User: How can a small helical binder grip a patch crowded with arginines, mixed with acidic side chains and offering little nonpolar surface beyond a loop proline? The target is a TetR family transcriptional regulator from Burkholderiaceae.

Target sequence: MPPTRQSAEPTEPPVVPTSPAPVARNRRGLETRERVLAVTRGLISAHGYAEVTLDQISAEAGVAKSSLLWHFGSKEMLLAEAATSLFRQIGEELGAEPHRGRTAARRLENSFDRIADYLSANPEAKGVVLSLLFSGSVPASVREEIRRSWDSHVQDLVAALSAPGRPLPAPMARLMIATIHGCYCHWYASDRSEPIADFLAPARELFGDWLRERDRER

Starting minibinder: MEEKIKQLKMLLKNLKEVIKDIKETLKNGKKPSEELIEEFTTVALNIKESIELIKEEIEKRIEKQ

Co-folded model of the target and the binder:
Amino acid sequence: MPPTRQSAEPTEPPVVPTSPAPVARNRRGLETRERVLAVTRGLISAHGYAEVTLDQISAEAGVAKSSLLWHFGSKEMLLAEAATSLFRQIGEELGAEPHRGRTAARRLENSFDRIADYLSANPEAKGVVLSLLFSGSVPASVREEIRRSWDSHVQDLVAALSAPGRPLPAPMARLMIATIHGCYCHWYASDRSEPIADFLAPARELFGDWLRERDRER
Amino acid sequence: MEEKIKQLKMLLKNLKEVIKDIKETLKNGKKPSEELIEEFTTVALNIKESIELIKEEIEKRIEKQ
Repeated sequence: MPPTRQSAEPTEPPVVPTSPAPVARNRRGLETRERVLAVTRGLISAHGYAEVTLDQISAEAGVAKSSLLWHFGSKEMLLAEAATSLFRQIGEELGAEPHRGRTAARRLENSFDRIADYLSANPEAKGVVLSLLFSGSVPASVREEIRRSWDSHVQDLVAALSAPGRPLPAPMARLMIATIHGCYCHWYASDRSEPIADFLAPARELFGDWLRERDRER
Repeated sequence: MEEKIKQLKMLLKNLKEVIKDIKETLKNGKKPSEELIEEFTTVALNIKESIELIKEEIEKRIEKQ
């Protein structure tokens, strides 16, 4: 009788991706990879980074856990790549109609309104970013990507809220972004008992009025 | 220089839009809101400053001849 011993966990396929994009060779593998990332982004957005498991991803994507590890190397790398992709997706959705308005104050106010609408529909979105910033286990490459994304948002805001001959100071843009994060944290800690727009409204008014006064001082 | 001209073109578009809104308000027998008047004034001042910055750039290029 042949032995029934089974290598229940054989070694993963031999190529460990260290340069994932150049190694993905066929359309089916690329489609699987993107499907897994899309599923994982949805789970992170719904549950938060720390709560997502390989079992959840496997079940939702219809992909065996061993295949997930083959494509991404580890759960940590899969989650990091998905989280990074989610940050880019959020930026693209908010940037599809960038800072609209005929004046800086109107552009600021419209941006606050879009952010309020977005967070109402996606209440975990800012929590994902904050969780990654404070996590001790996040790879340095993911932390650097988050930092670059924040720097890009600062520069986008400077460009959108500057007037000819009156550049918006970068520290003011950082203050506006920091204030939105603080309002988000307070709203979330209140068990989201009121609309996020109510938490943002005082900052929206203060910054809008500040920009109107800047533009009047000519 | 190309960026300054792009900025001026956007401001001129914004001016056209705010003037259209003012005309529609007046056509309906209404007074333009303080907000709409503020938008018009701000866009007009931004155009003035944009033109001054372009003039300064032209003068700098002439001086470097």

Advisor: Charged groups give up favorable contacts with water when buried, so they need suitable partners. In the starting model, the binder's Asp21 on helix 1 and Glu35, Glu38 and Glu39 on helix 2 form salt bridges among the target's Arg102, Arg106 and Arg216. Farther along, helix 2 lies against the target's loop residue Pro164. All structures and binding outcomes here are computational estimates, and none has been measured.

User: What happens in the first round, with N14Y+L45V?

Advisor: Predicted binding is far weaker. Originally, Asn14 on helix 1 rests against target Arg102, while Leu45 on helix 2 meets target Arg218 through packing and a backbone hydrogen bond. The variant cannot be placed reliably, so its contacts are unknown. The starting design remains the current lead.

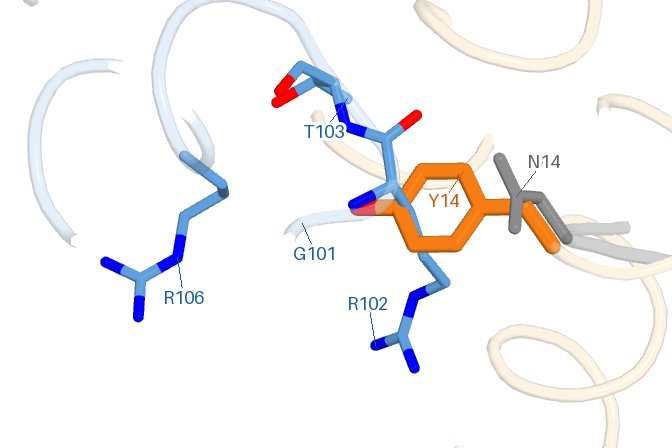
N14Y overlaid on the earlier pose near target Arg102 and Arg106, with the old side chain gray, the new one orange and target residues blue. The close-ups each come from a single predicted structure, whose polar contacts are dashed; some don't hold up in repeat predictions, and the text doesn't count them.

User: How about Q7W+E49M?

Advisor: This pair ranks far lower. Gln7 on helix 1 and Glu49 on helix 2 both lie against target Pro164. Nonpolar replacements might seem suited to a proline ring, but no dependable complex emerges to show what they do.

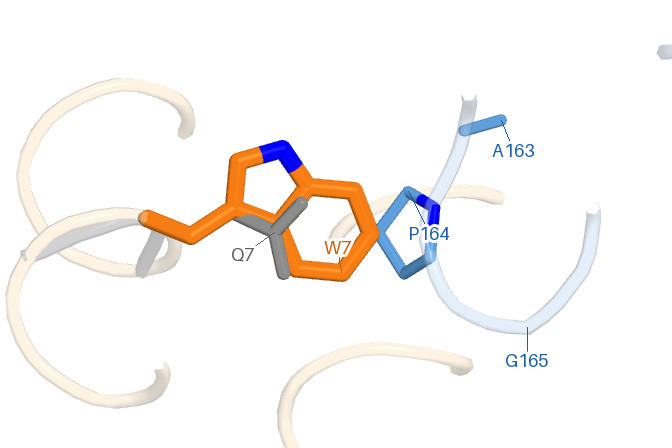
Q7W superimposed on the earlier pose beside target Ala163, Pro164 and Gly165.

User: What does V18Q+T42H do?

Advisor: It is predicted to be strongly deleterious. Val18 on helix 1 touches target Arg102, and Thr42 on helix 2 touches target Thr103 and Asp215. Larger side chains may fit these spots poorly, though the variant's placement is too uncertain to tell.

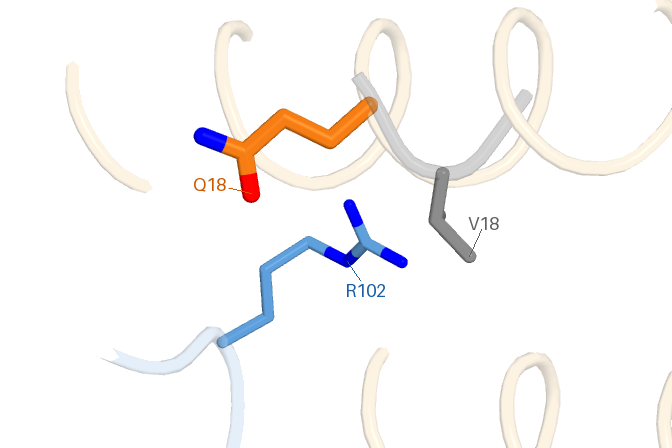
V18Q overlaid on the earlier pose next to target Arg102.

User: And E39H+L45F?

Advisor: That makes a much poorer predicted binder, with no trustworthy binding geometry. The binder's Glu39 bridges target Arg102 and Arg106, and a mostly uncharged histidine probably cannot replace that attraction. The change at 45 may also contribute.

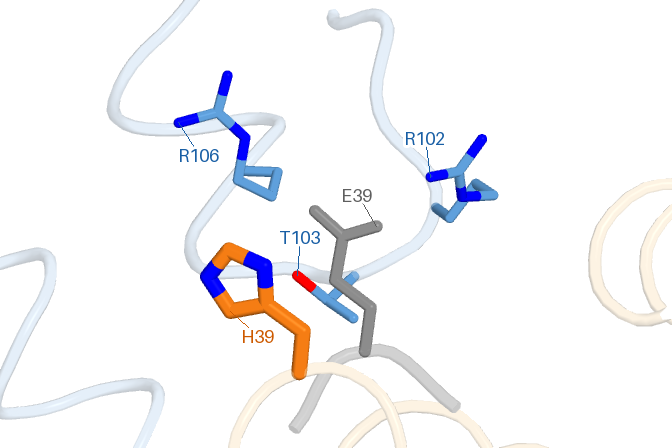
E39H placed on the earlier pose among target Arg102, Thr103 and Arg106.

User: What comes of N14D+E38D?

Advisor: The design ranks higher and becomes the current lead. Asp14 lies against target Arg102 as asparagine does, and the shorter Asp38 retains the salt bridge to target Arg216. The contacts alone don't explain the gain. Extra negative charge near Arg102 may help, but neither change is tested separately.

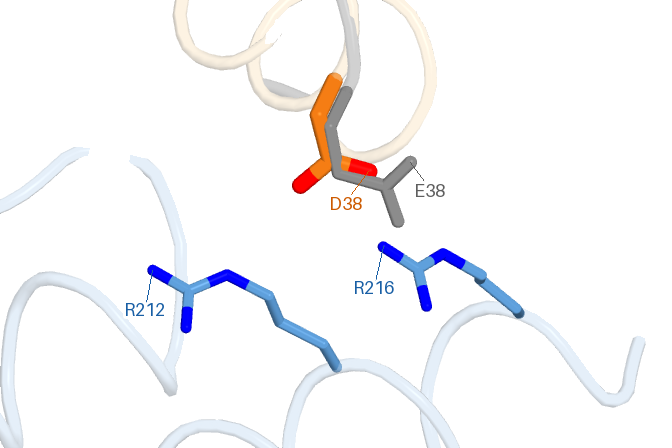
E38D with target Arg212 and Arg216.

User: What if L11Y+N46Y is added to that?

Advisor: Predicted binding is stronger, and both changes join the current lead. On helix 1, Leu11 only grazes target Pro164, whereas Tyr11 settles against it. On helix 2, Asn46 touches Pro164 and hydrogen-bonds to target Arg218. Tyr46 instead spans the target's Thr103, Ala163, Pro164 and Asp215, with hydrogen bonds to Asp215 and the Ala104 backbone. Tyrosine plausibly suits this spot because its ring can cover proline while its hydroxyl satisfies polar neighbors.

Elsewhere, binder Glu17 gains a salt bridge to target Arg102, Asp38 switches from target Arg216 to Arg212, and Leu45 reaches target Asp215. The binder's Gln7 and Thr42 lose touch with Pro164 and Asp215, respectively.

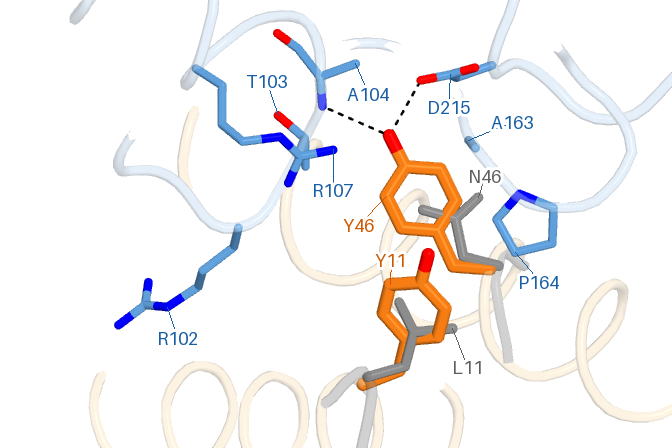
L11Y+N46Y with target Thr103, Ala104, Ala163, Pro164 and Asp215.

User: How does E17S+T41E fare?

Advisor: It is predicted to be beneficial, so the current lead takes on both changes. On helix 1, Ser17 trades glutamate's salt bridge with target Arg102 for a hydrogen bond. Position 41 on helix 2 has no persistent target contact before or after. The reason for the gain is unclear, although serine might ease charge crowding between the binder's Asp14 and Asp21.

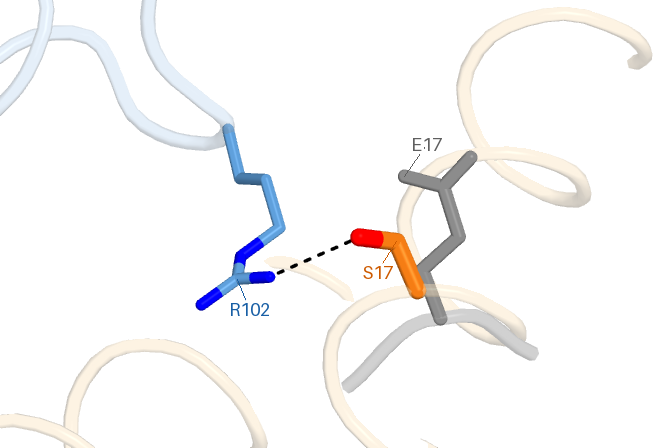
E17S beside target Arg102.

User: Where does T42Y+E49L land?

Advisor: It ranks far below the current lead. Thr42 touches just target Thr103, while Tyr42 also reaches Arg212, Asp215 and Arg216 and adds hydrogen bonds. However, Leu49 merely rests against target Arg166, giving up glutamate's salt bridge to it and the contact with Pro164. The bridges from binder Asp38 to target Arg212 and binder Lys48 to target Glu217 also disappear. The lost charge pairs may outweigh the added packing.

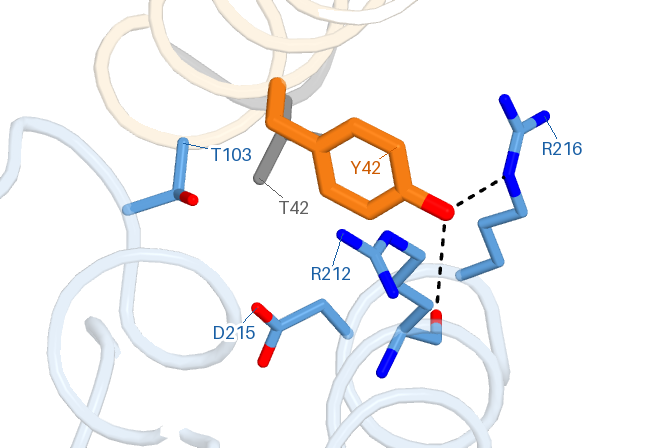
T42Y with target Thr103, Arg212, Asp215 and Arg216.

User: What about D14A+K48Y?

Advisor: This is expected to be a much weaker binder. Ala14 hardly reaches target Arg102, which Asp14 lies against. On helix 2, Tyr48 loses lysine's salt bridge to target Glu217 and finds no lasting partner. Each change removes a charge near an opposite one, a likely cost.

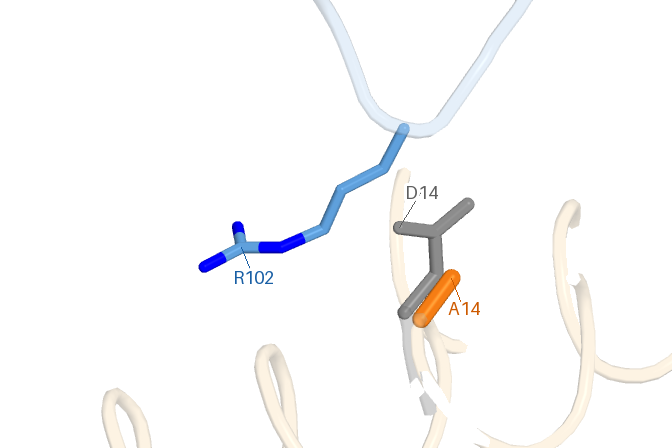
D14A next to target Arg102.

User: And a round with L36M+E39R?

Advisor: Predicted binding is far weaker, and the model finds no reliable arrangement. Leu36 on helix 2 only brushes target Arg102, but Glu39 pairs with both Arg102 and Arg106. An arginine there would probably repel them, though methionine's share is unknown.

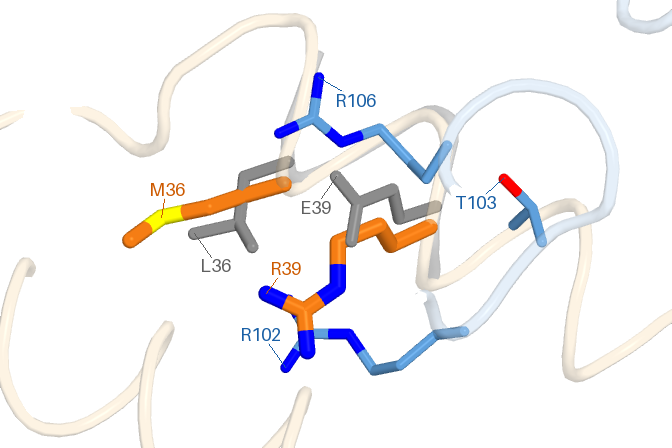
L36M+E39R overlaid on the earlier pose near target Arg102, Thr103 and Arg106.

User: What is the result of E39Y+L53Y?

Advisor: It ranks much lower, again without a credible pose. Tyr39 lacks the charge that pairs with the target arginines, and Tyr53 replaces a helix 2 leucine resting on target Pro164. Histidine, arginine and tyrosine at 39 all accompany large setbacks, suggesting that the acid matters, although each comes with a second change.

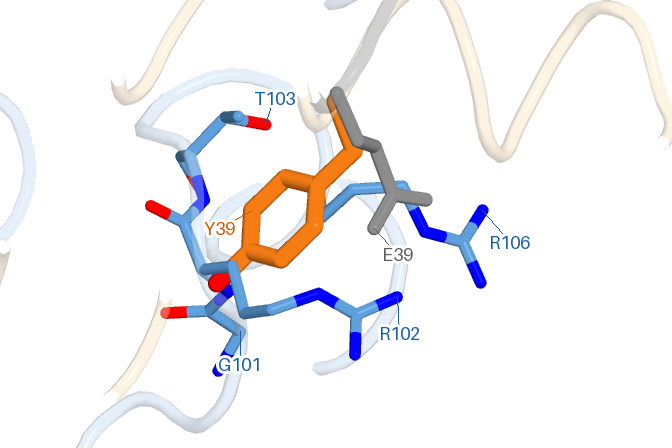
E39Y superimposed on the earlier pose by target Arg102, Thr103 and Arg106.

User: How does V43Y+S50V compare?

Advisor: The pair is predicted to be highly deleterious. On helix 2, Val43 sits against target Arg102 and Ser50 against target Pro164. Both replacements add bulk and might hold the helix off the surface, but the variant's position is too uncertain to confirm that.

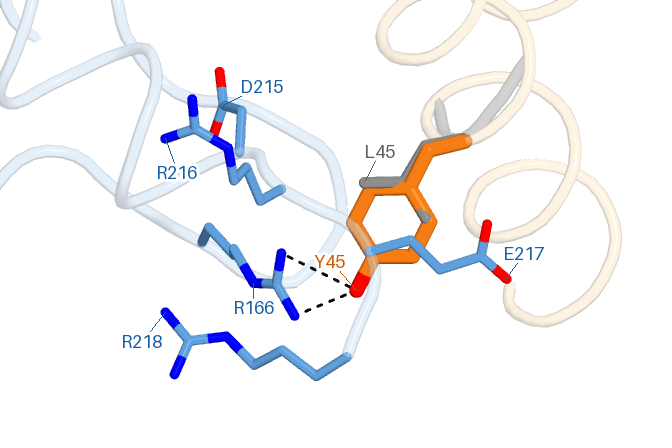
L45Y with target Arg166, Asp215, Arg216 and Glu217.

User: That skips a round, since L45Y+L53A comes just before V43Y+S50V. How does it fare against the same current lead?

Advisor: L45Y+L53A is a poorer predicted binder, by a smaller margin than V43Y+S50V. Tyr45 keeps leucine's contacts with target Asp215, Arg216 and Glu217 and adds packing and a hydrogen bond to target Arg166, while binder Ser17 gains a backbone hydrogen bond with Arg102. Yet binder Glu49 loses its bridge to Arg166, and Ala53 no longer reaches Pro164, which may cost more. Neither this pair nor V43Y+S50V is carried forward.

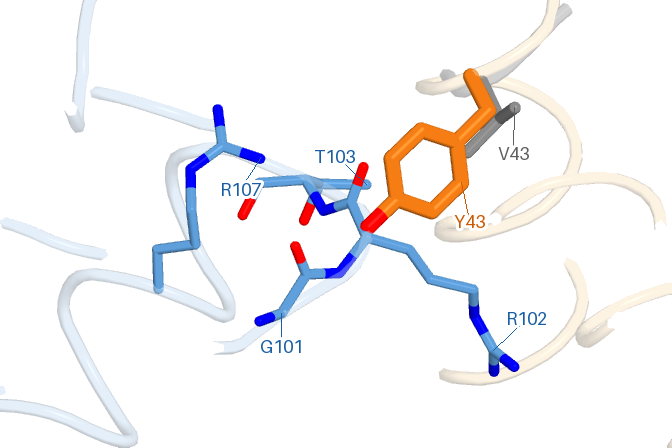
V43Y placed on the earlier pose near target Arg102, Thr103 and Arg107.

User: What follows from S17T+L45P?

Advisor: Predicted binding is much weaker. Thr17 keeps the hydrogen bond to target Arg102 and adds one involving the backbone, but Pro45 loses leucine's hold on target Asp215, Arg216 and Glu217. Binder Tyr46 also lets go of target Thr103 and Ala104, and Asp38 of target Arg212. Proline lacks the amide hydrogen that a helix uses, so it may distort this stretch.

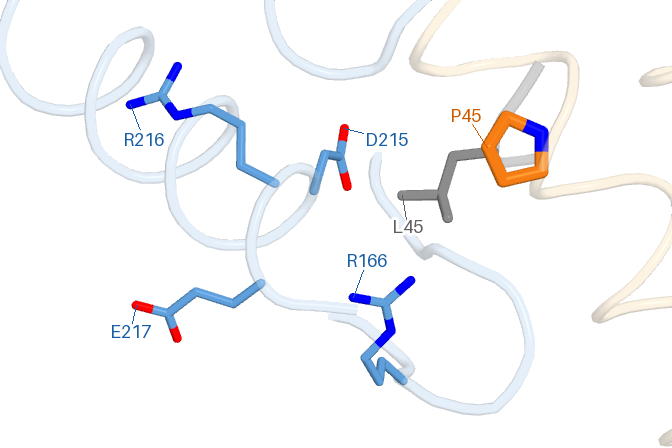
L45P with target Arg166, Asp215, Arg216 and Glu217.

User: And L45F+Y46D?

Advisor: It ranks far lower. The binder adopts a different pose, with Phe45 against target Ser66 and Trp70, and Asp46 hydrogen-bonded to target Ser67 and His71. At the original site, aspartate would lack tyrosine's ring and face the like-charged target Asp215, which could explain the move. Phe45 may share responsibility.

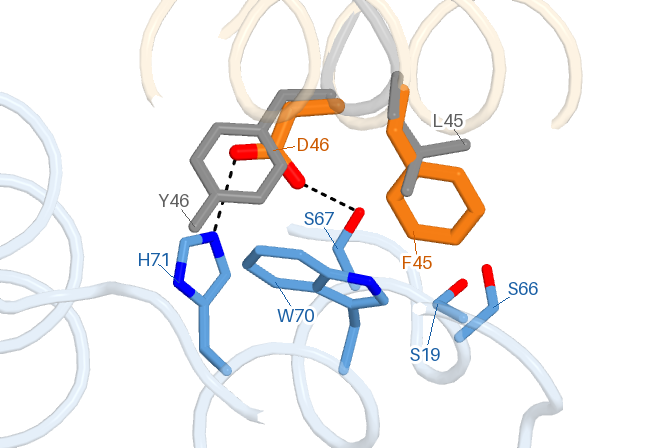
L45F+Y46D near target Ser66, Ser67, Trp70 and His71, with the old binder overlaid on the new pose.

User: What does V18M+L53Q give?

Advisor: A far poorer predicted binder. Met18 still touches target Arg102, and Gln53 still touches target Pro164. However, binder Glu39 loses its bridge to Arg102 and its packing against Arg106, and Asp38 loses its bridge to target Arg212. The changes may act indirectly by unsettling these pairs.

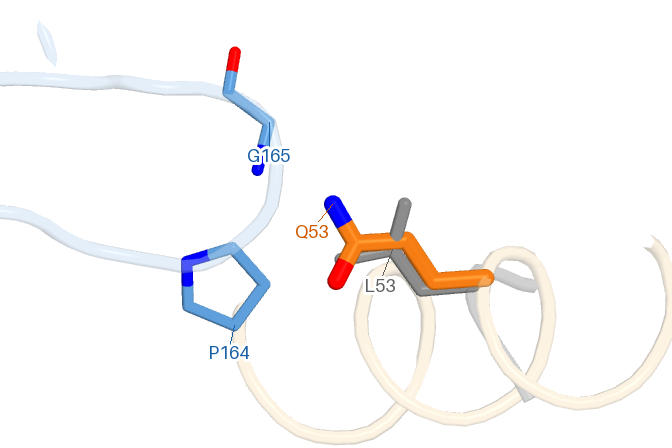
L53Q beside target Pro164 and Gly165.

User: How about T42V+V43S?

Advisor: It is expected to be a weaker binder, so the current lead stands. Val42 keeps the contact with target Thr103 and adds Arg216, but Ser43 scarcely meets target Arg102, where valine makes firm contact. Binder Glu41 gains a bridge to Arg216 as Lys48 loses its bridge to target Glu217. Reduced nonpolar cover for Arg102 is one possible cause.

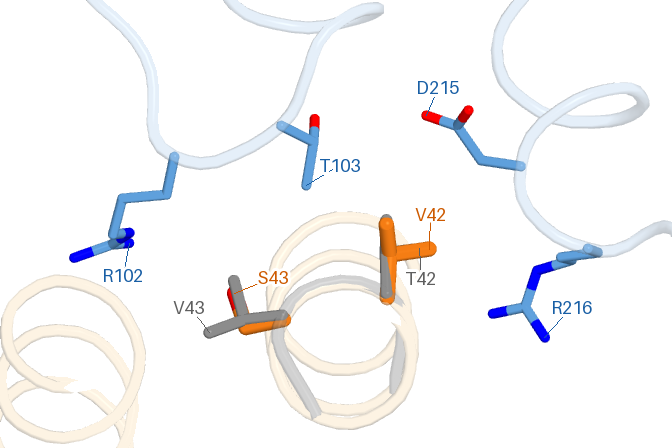
T42V+V43S with target Arg102, Thr103, Asp215 and Arg216.

User: Which design is best overall, and what does this target want?

Advisor: The design carrying L11Y+N14D+E17S+E38D+T41E+N46Y ranks far higher than the start, and its interface is predicted with confidence.

Final sequence: MEEKIKQLKMYLKDLKSVIKDIKETLKNGKKPSEELIDEFETVALYIKESIELIKEEIEKRIEKQ

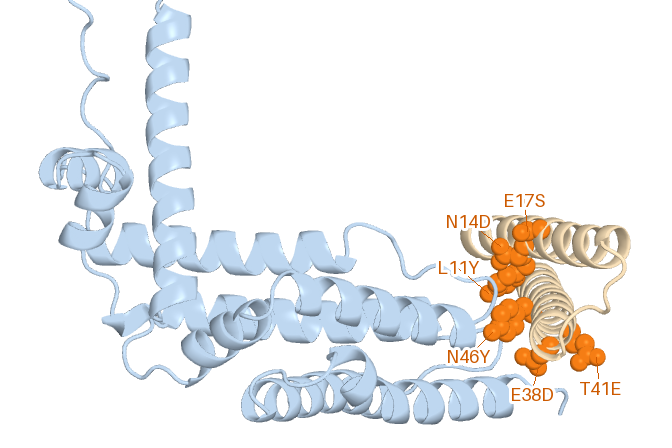
The whole final complex, with the target pale blue, the binder pale orange and side chains that differ from the start as orange spheres.

The predictions favor binder acids facing the target's arginines: Asp14, Asp21 and Glu39 around Arg102, Glu35 and Glu39 at Arg106, Asp38 at Arg212 and Arg216, and Glu49 at Arg166. Binder Lys48 complements target Glu217. They also favor surrounding target Pro164 with Tyr11, Tyr46, Ser50 and Leu53, with Tyr46 supplying hydrogen bonds as well. Compact side chains appear to suit binder positions 17, 18, 42 and 43, and leucine suits 45.

Because the changes come in pairs, these individual preferences are inferences. The predictions argue against removing the acid at 39 or the ring at 46, putting proline in helix 2, and gaining extra packing at the expense of the salt-bridge network.